# Mutating a minibinder against a DUF4377 protein

The target was a DUF4377 domain-containing protein from Bacteroidota.

Target sequence: MKQFSILLLGFMAISVRAQPEAIIKEISIAPFLVYQNYEHFKRLCLSSPNSAAEFIEGFDFAWGYQYQLKVEESKLEPALSDGTEYEYRLVEVISKTKVADSTEGALFLDSKRYYYDLDSSEAAMNSTFKMLNDSTFLYFDAVEIEVPQKLKAPFRQILLGEKKQIGRFVFLESDRIRLVKL

Starting binder sequence: MAKKLVIYVLGATENDGEYRFFLKVITYDDGKATVQFYEVRLIGNYSALKRKLPSIRLEFDADDVDLSDLDEDEVKEKLAEVLVEKAKEKGLI

Co-folded model of the target and the binder:
Amino acid sequence: MKQFSILLLGFMAISVRAQPEAIIKEISIAPFLVYQNYEHFKRLCLSSPNSAAEFIEGFDFAWGYQYQLKVEESKLEPALSDGTEYEYRLVEVISKTKVADSTEGALFLDSKRYYYDLDSSEAAMNSTFKMLNDSTFLYFDAVEIEVPQKLKAPFRQILLGEKKQIGRFVFLESDRIRLVKL
Amino acid sequence: MAKKLVIYVLGATENDGEYRFFLKVITYDDGKATVQFYEVRLIGNYSALKRKLPSIRLEFDADDVDLSDLDEDEVKEKLAEVLVEKAKEKGLI
Repeated sequence: MKQFSILLLGFMAISVRAQPEAIIKEISIAPFLVYQNYEHFKRLCLSSPNSAAEFIEGFDFAWGYQYQLKVEESKLEPALSDGTEYEYRLVEVISKTKVADSTEGALFLDSKRYYYDLDSSEAAMNSTFKMLNDSTFLYFDAVEIEVPQKLKAPFRQILLGEKKQIGRFVFLESDRIRLVKL
Repeated sequence: MAKKLVIYVLGATENDGEYRFFLKVITYDDGKATVQFYEVRLIGNYSALKRKLPSIRLEFDADDVDLSDLDEDEVKEKLAEVLVEKAKEKGLI
């Protein structure tokens, strides 16, 4: 008695385009945000020495900490019209290390949020600075800058829009810095 | 072809209870991605949302948000509405 079993293999002939897959990477994030001048407005964004990451979905950034992250880097197809080629999503914070008290950063200081003139009725919205007290200013609604007495005069030139320049600083606490040089 | 809308919240400013959020809006349609930038206005307390910058990426299916045939002011109003709704859904506010 012979029994023949016919195995019916389902075959799906699929014409498949190879699609790029997201890559899991480890990247470094600097302990401060950096100024970026877009065509339409200015902002502070992330800075990574070993990736293109300027924005990472789900990442809770804090000033004064050096980060090592595991991220998902997804290639955009097509690339965006602004030239962006990658998106980043946080997978894991590998480390968050408070920088030494003496660690310095640099930040471009520019008192105007837009590169074109606004109506005088919106002048407050054009300012990148808000005075919190005589010595402390909120910059881009993101970081508090403490200005020591000896730097107040040159800093006022920046507030008035007479100068734009790099300021060097040290870290005080989360989201607060002190200028040390203009 | 599936249509998709993505919003990146790039920055914010606050003055006297008025928040403005700077958005990068990406529309995916028929294999093309179009990038547009908007500034939207919100009245109220959105400090919790502001503190999440620069990490807010919101994704919408076309059925949830349709910007076609809207003028710029209507687009800004719609974007402000869906930003708040989605942020609440994700526990950002």

All structures and outcomes below were computed with a structural model and, though plausible, have not been tested by experiment.

## Y8N/A33M/R57H

The mutant Y8N/A33M/R57H greatly underperformed the starting template in silico. Binder Y8 and R57 had both rested against target F55 and bonded to E87, while binder A33 only grazed target P78 and L80. The mutant could not be placed reliably. Shortening Y8 and R57 may have dismantled their shared patch, but no mutation was isolated.

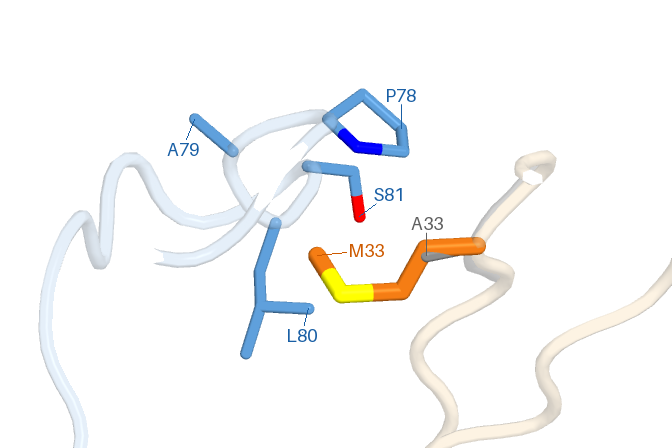
A33M overlaid on the template's pose, with the old side chain gray, the new one orange and target P78, A79, L80 and S81 blue. Here and below, any dashes link polar atoms that lie close in one sampled model; only those that persist from model to model count as bonds in the text.

## L10K/F22W/R57Q

Predicted affinity fell sharply with L10K/F22W/R57Q. In the template, L10 and F22 lay on neighboring strands against target F41, and binder R57 formed salt bridges with target E57 and E87. No dependable binding mode emerged. Charge or extra bulk in an aromatic patch could have been responsible, as could the loss of arginine's charge.

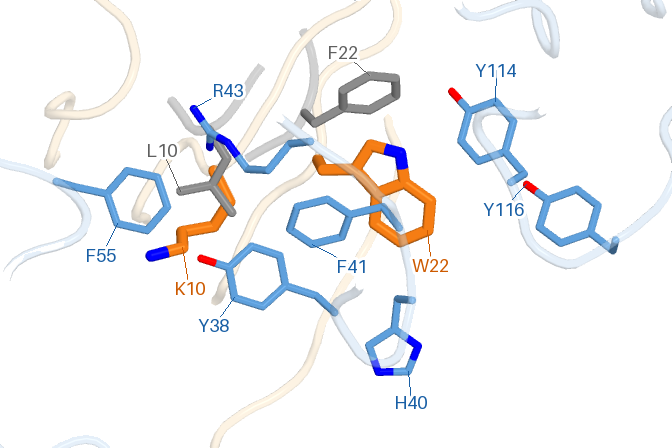
L10K and F22W with target Y38, H40, F41, R43, F55, Y114 and Y116.

## D16E

D16E was predicted to be neutral and was not kept. Neither acid made lasting contact with the target from this binder loop. Elsewhere, binder N15 and E18 gained contact with target M125, and binder P54 lost target F55, without evident net effect.

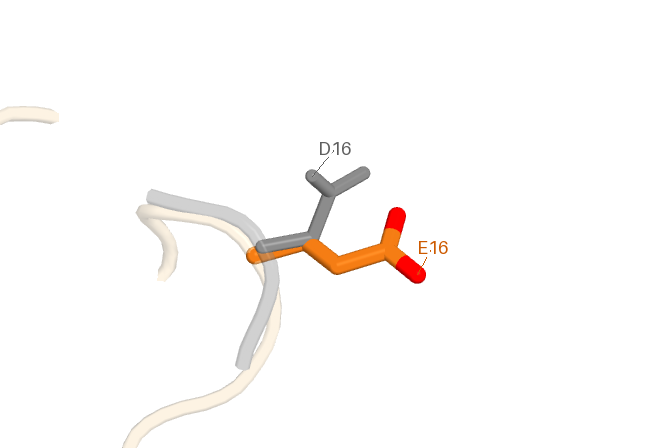
D16E, with no target residue close enough to be drawn.

## N15S

N15S left predicted affinity essentially unchanged, and the template stood. On the binder's first strand, asparagine had only brushed target M125 and K130. Serine settled against M125, but so small a polar group probably offered methionine little hydrophobic surface.

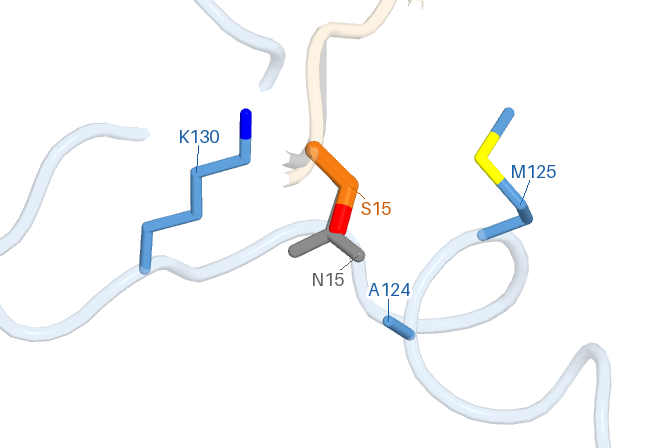
N15S beside target A124, M125 and K130.

## K24M/Q36K

K24M/Q36K was predicted to be strongly deleterious. Binder K24, on the second strand, had formed a salt bridge with target D82 and a hydrogen bond with T84, whereas binder Q36 had no stable partner. The mutant's placement was uncertain. Methionine lacks lysine's charge and hydrogen-bond donor, making K24M the likelier cause, although Q36K could have contributed.

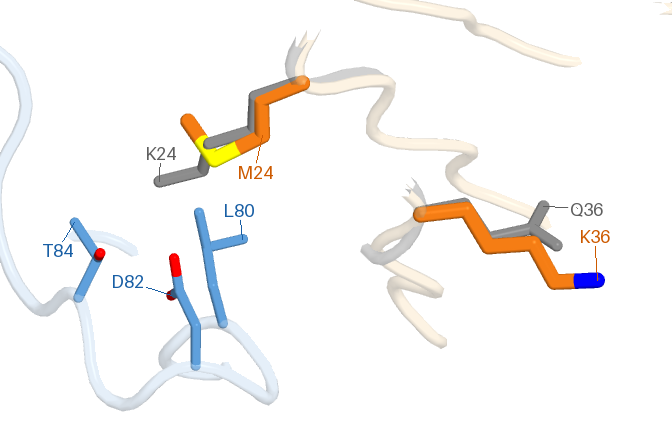
K24M and Q36K overlaid on the template's pose, with target L80, D82 and T84.

## F37Y

Predicted affinity rose with F37Y, which became the template. On the binder's third strand, phenylalanine had leaned against target H40. Tyrosine kept that contact, reached target F41 and formed a hydrogen bond with D82. Binder V35 also met target D82, and binder N15 and E18 met target M125, while binder L10 lost target Y38. The added hydroxyl probably helped by engaging a carboxylate without sacrificing the ring's packing.

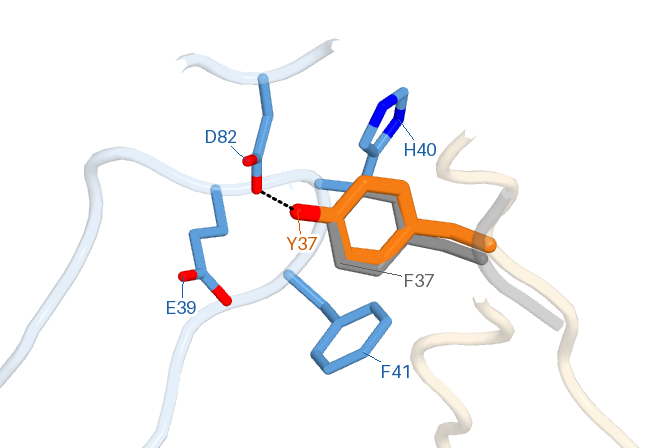
F37Y among target E39, H40, F41 and D82.

## R20K/Y37M/S55E

With R20K/Y37M/S55E, predicted affinity decreased steeply. Binder R20 had paired with target E122, and binder S55 had hydrogen-bonded to the backbone of target G58 and F59. No trustworthy complex was obtained. Methionine removed the ring and hydroxyl of binder Y37, and the new glutamate may have been repelled by target E57 and D60, but these effects could not be separated.

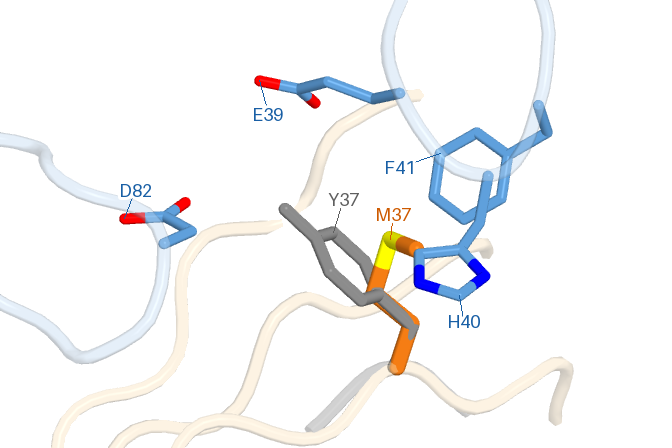
Y37M overlaid on the template's pose, with target E39, H40, F41 and D82.

## K24L/I26P/P54A

K24L/I26P/P54A underperformed the template by a wide margin in silico. Binder I26 had touched target L80, and binder P54 target L46. As in the earlier mutant lacking K24, the binding mode was unresolved, consistent with a need for its bonds to target D82 and T84. Proline, which lacks a backbone NH, may also have disrupted the binder's second strand.

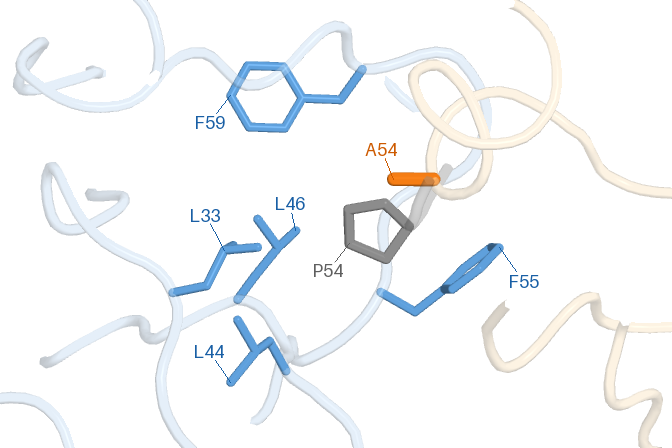
P54A overlaid on the template's pose, with target L33, L44, L46, F55 and F59.

## T13I/E14A

T13I/E14A was predicted to be beneficial and was carried forward. On the binder's first strand, T13 had contacted target M125, and isoleucine reached R113 as well. Binder A14 gave up glutamate's salt bridge with target K130, but its backbone hydrogen-bonded to K130 and D141. Binder F22 lost target Y114. Broader packing by isoleucine may have outweighed the losses, though neither mutation was tested alone.

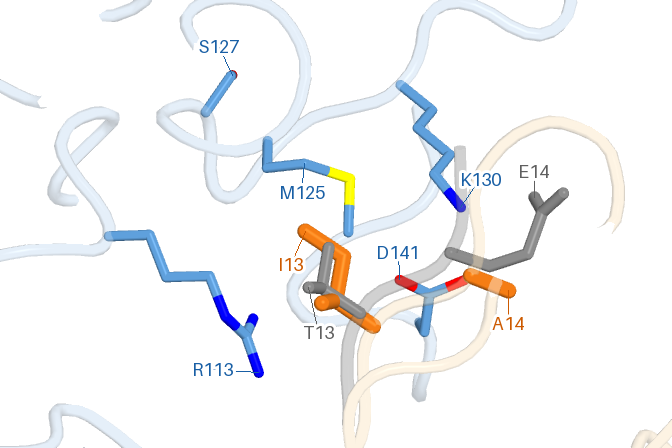
T13I and E14A with target R113, M125, S127, K130 and D141.

## V75A

Predicted affinity fell with V75A. Neither residue at this site in the binder's second helix had a persistent target partner, so the contacts did not explain the result. The smaller side chain may have loosened the binder's own fold.

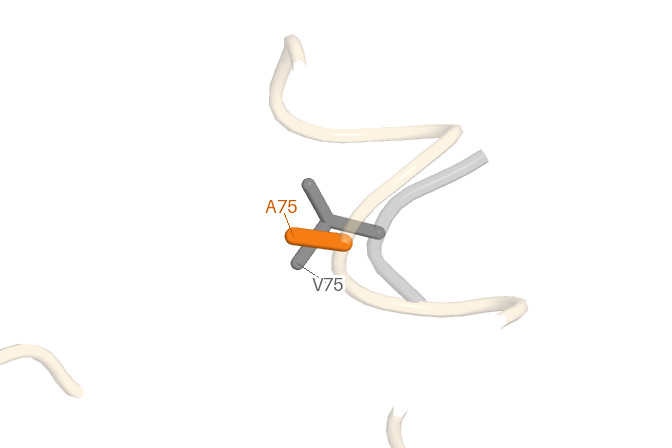
V75A, with no target residue within drawing range.

## A12K/F22M/E39L

A large decrease in predicted affinity followed A12K/F22M/E39L. The backbone of binder A12 had hydrogen-bonded to target R113, whereas lysine merely skimmed target F140 and D141. Binder M22 retained target F41 but lost R113, and binder L39 touched target Y114 without glutamate's hydrogen bond. Binder K50 also lost its salt bridge with target D141. Together, these losses apparently outweighed a new backbone bond between binder A33 and target S81.

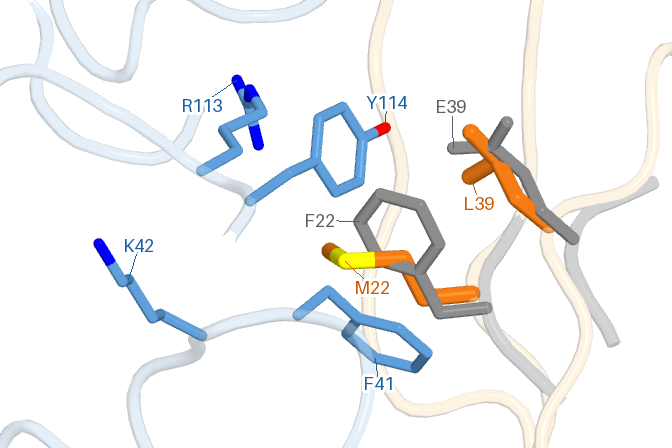
Binder F22M and E39L with target F41, K42, R113 and Y114.

## I13D/A14P/F22L

I13D/A14P/F22L underperformed in silico. Binder D13 gained salt bridges with target R43 and R113, but lost M125 and sat near the like charge of D141. Binder P14 forfeited the backbone bonds to target K130 and D141, while binder L22 kept target F41 and exchanged R113 for R43 and Y114. The salt bridge from binder K50 disappeared again. The new ion pairs seemingly could not offset repulsion and lost bonds.

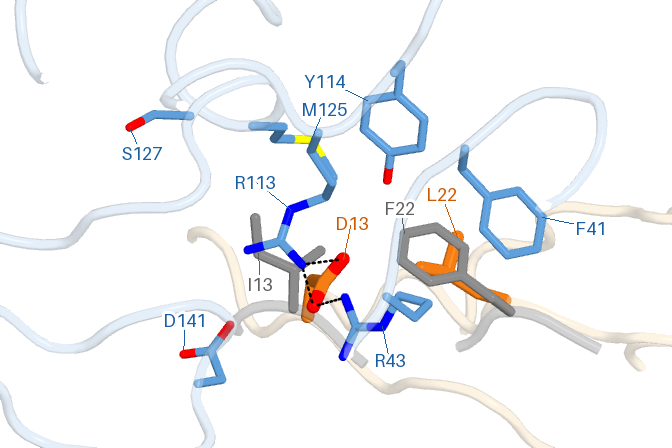
I13D and F22L with target F41, R43, R113, Y114, M125 and D141.

## I13H/A14E/I26V

I13H/A14E/I26V outperformed the template in silico and replaced it. Binder H13 kept contact with target R113 and M125, adding hydrogen bonds to R113, D141 and the M125 backbone. Binder E14 retained the backbone bonds and restored the salt bridge with target K130, despite lying near acidic D141. Binder V26 still met target L80, now joined by binder A33, whose backbone paired with that of target S81. Histidine's ability to both pack and hydrogen-bond plausibly suited this mixed surface, but the gain belonged to the combination.

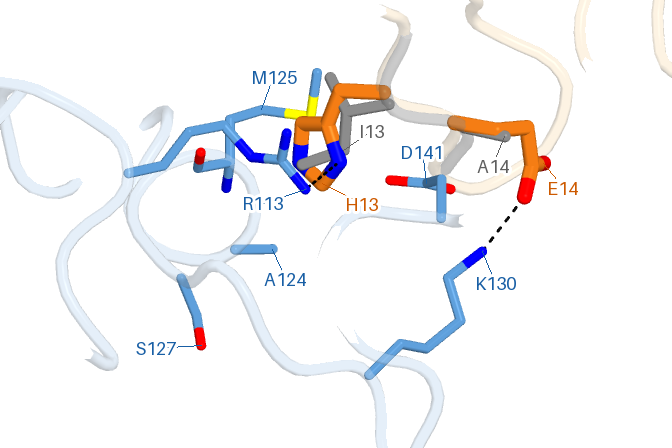
I13H and A14E with target R113, A124, M125, S127, K130 and D141.

## L23W

L23W was predicted to be highly deleterious. On the binder's second strand, leucine had scarcely reached target F41, and tryptophan held no contact, so the interface offered little explanation. Because strand side chains alternate, position 23 probably faced the binder's core, where tryptophan may have been too large.

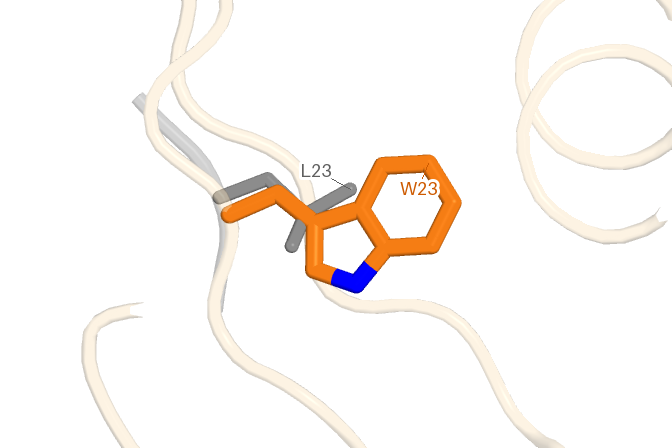
L23W, with no target residue near enough to be shown.

## R57Y

Predicted affinity fell markedly with R57Y. From the binder's fourth strand, arginine had lain against target E57 and E87, forming a salt bridge with the latter. Tyrosine contacted target F55 instead, and binder P54 lost its contact with that ring. This single mutation suggested that the acidic patch favored a positive charge, in keeping with the mutants containing R57H and R57Q.

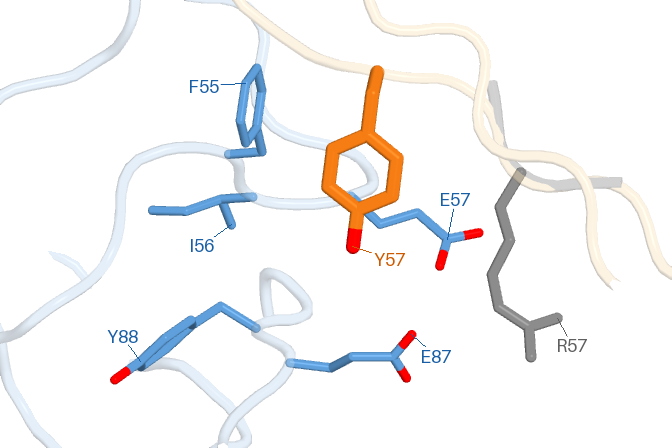
R57Y, with the old binder overlaid on the new pose, beside target F55, I56, E57, E87 and Y88.

## R20Y

R20Y performed on a par with the template in silico and was not adopted. On the binder's second strand, tyrosine preserved the contact with target M125 but lost arginine's salt bridge with E122. That ion pair therefore appeared replaceable, perhaps because the ring's packing compensated.

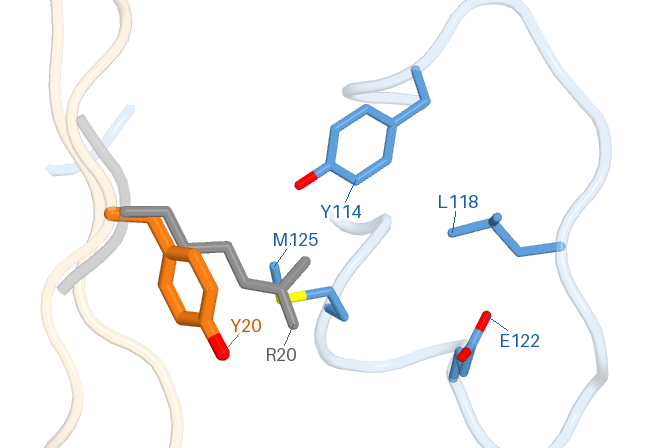
R20Y with target Y114, L118, E122 and M125.

## The final design

The best design came from I13H/A14E/I26V and differed from the start by T13H/I26V/F37Y, position 14 having returned to glutamate. It far outperformed the starting binder in silico, and its interface was modelled with confidence.

Final binder sequence: MAKKLVIYVLGAHENDGEYRFFLKVVTYDDGKATVQYYEVRLIGNYSALKRKLPSIRLEFDADDVDLSDLDEDEVKEKLAEVLVEKAKEKGLI

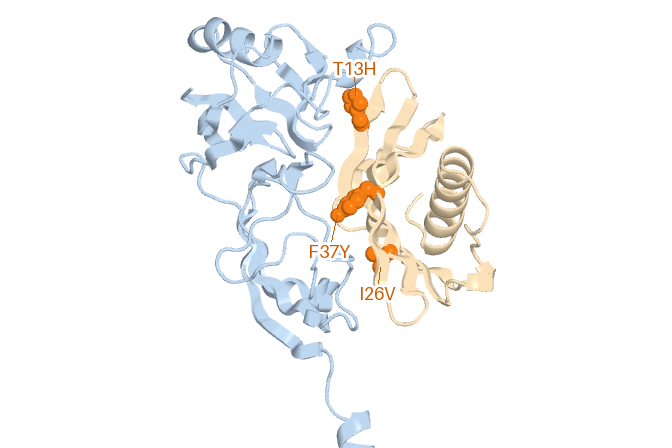
The final complex, with the target pale blue, the binder pale orange and the side chains of T13H, I26V and F37Y as orange spheres.

## What this target wants from a binder

The predictions favored side chains that combined packing with polar bonds. Single mutations gave the clearest evidence: tyrosine at binder position 37, against target H40, F41 and D82, and arginine at binder position 57, beside target E57 and E87. Combined mutations pointed to histidine at binder position 13, among target R113, M125 and D141, and lysine at binder position 24, facing target D82 and T84.

Around these, the favored binder kept Y8 and L10 against target F55, F22 against target F41, and small aliphatic residues at 26, 33 and 35 against target L80. Backbone hydrogen bonds from binder positions 14, 33 and 55 added support, while positions 15, 16 and 20 tolerated the substitutions tried.

The predictions disfavored replacing binder R57, enlarging L23 or shrinking V75, although the last two made little or no target contact. Less certainly, because other mutations accompanied them, they argued against removing binder K24, placing proline at strand positions 14 or 26, or introducing charge at 10, 12 or 13.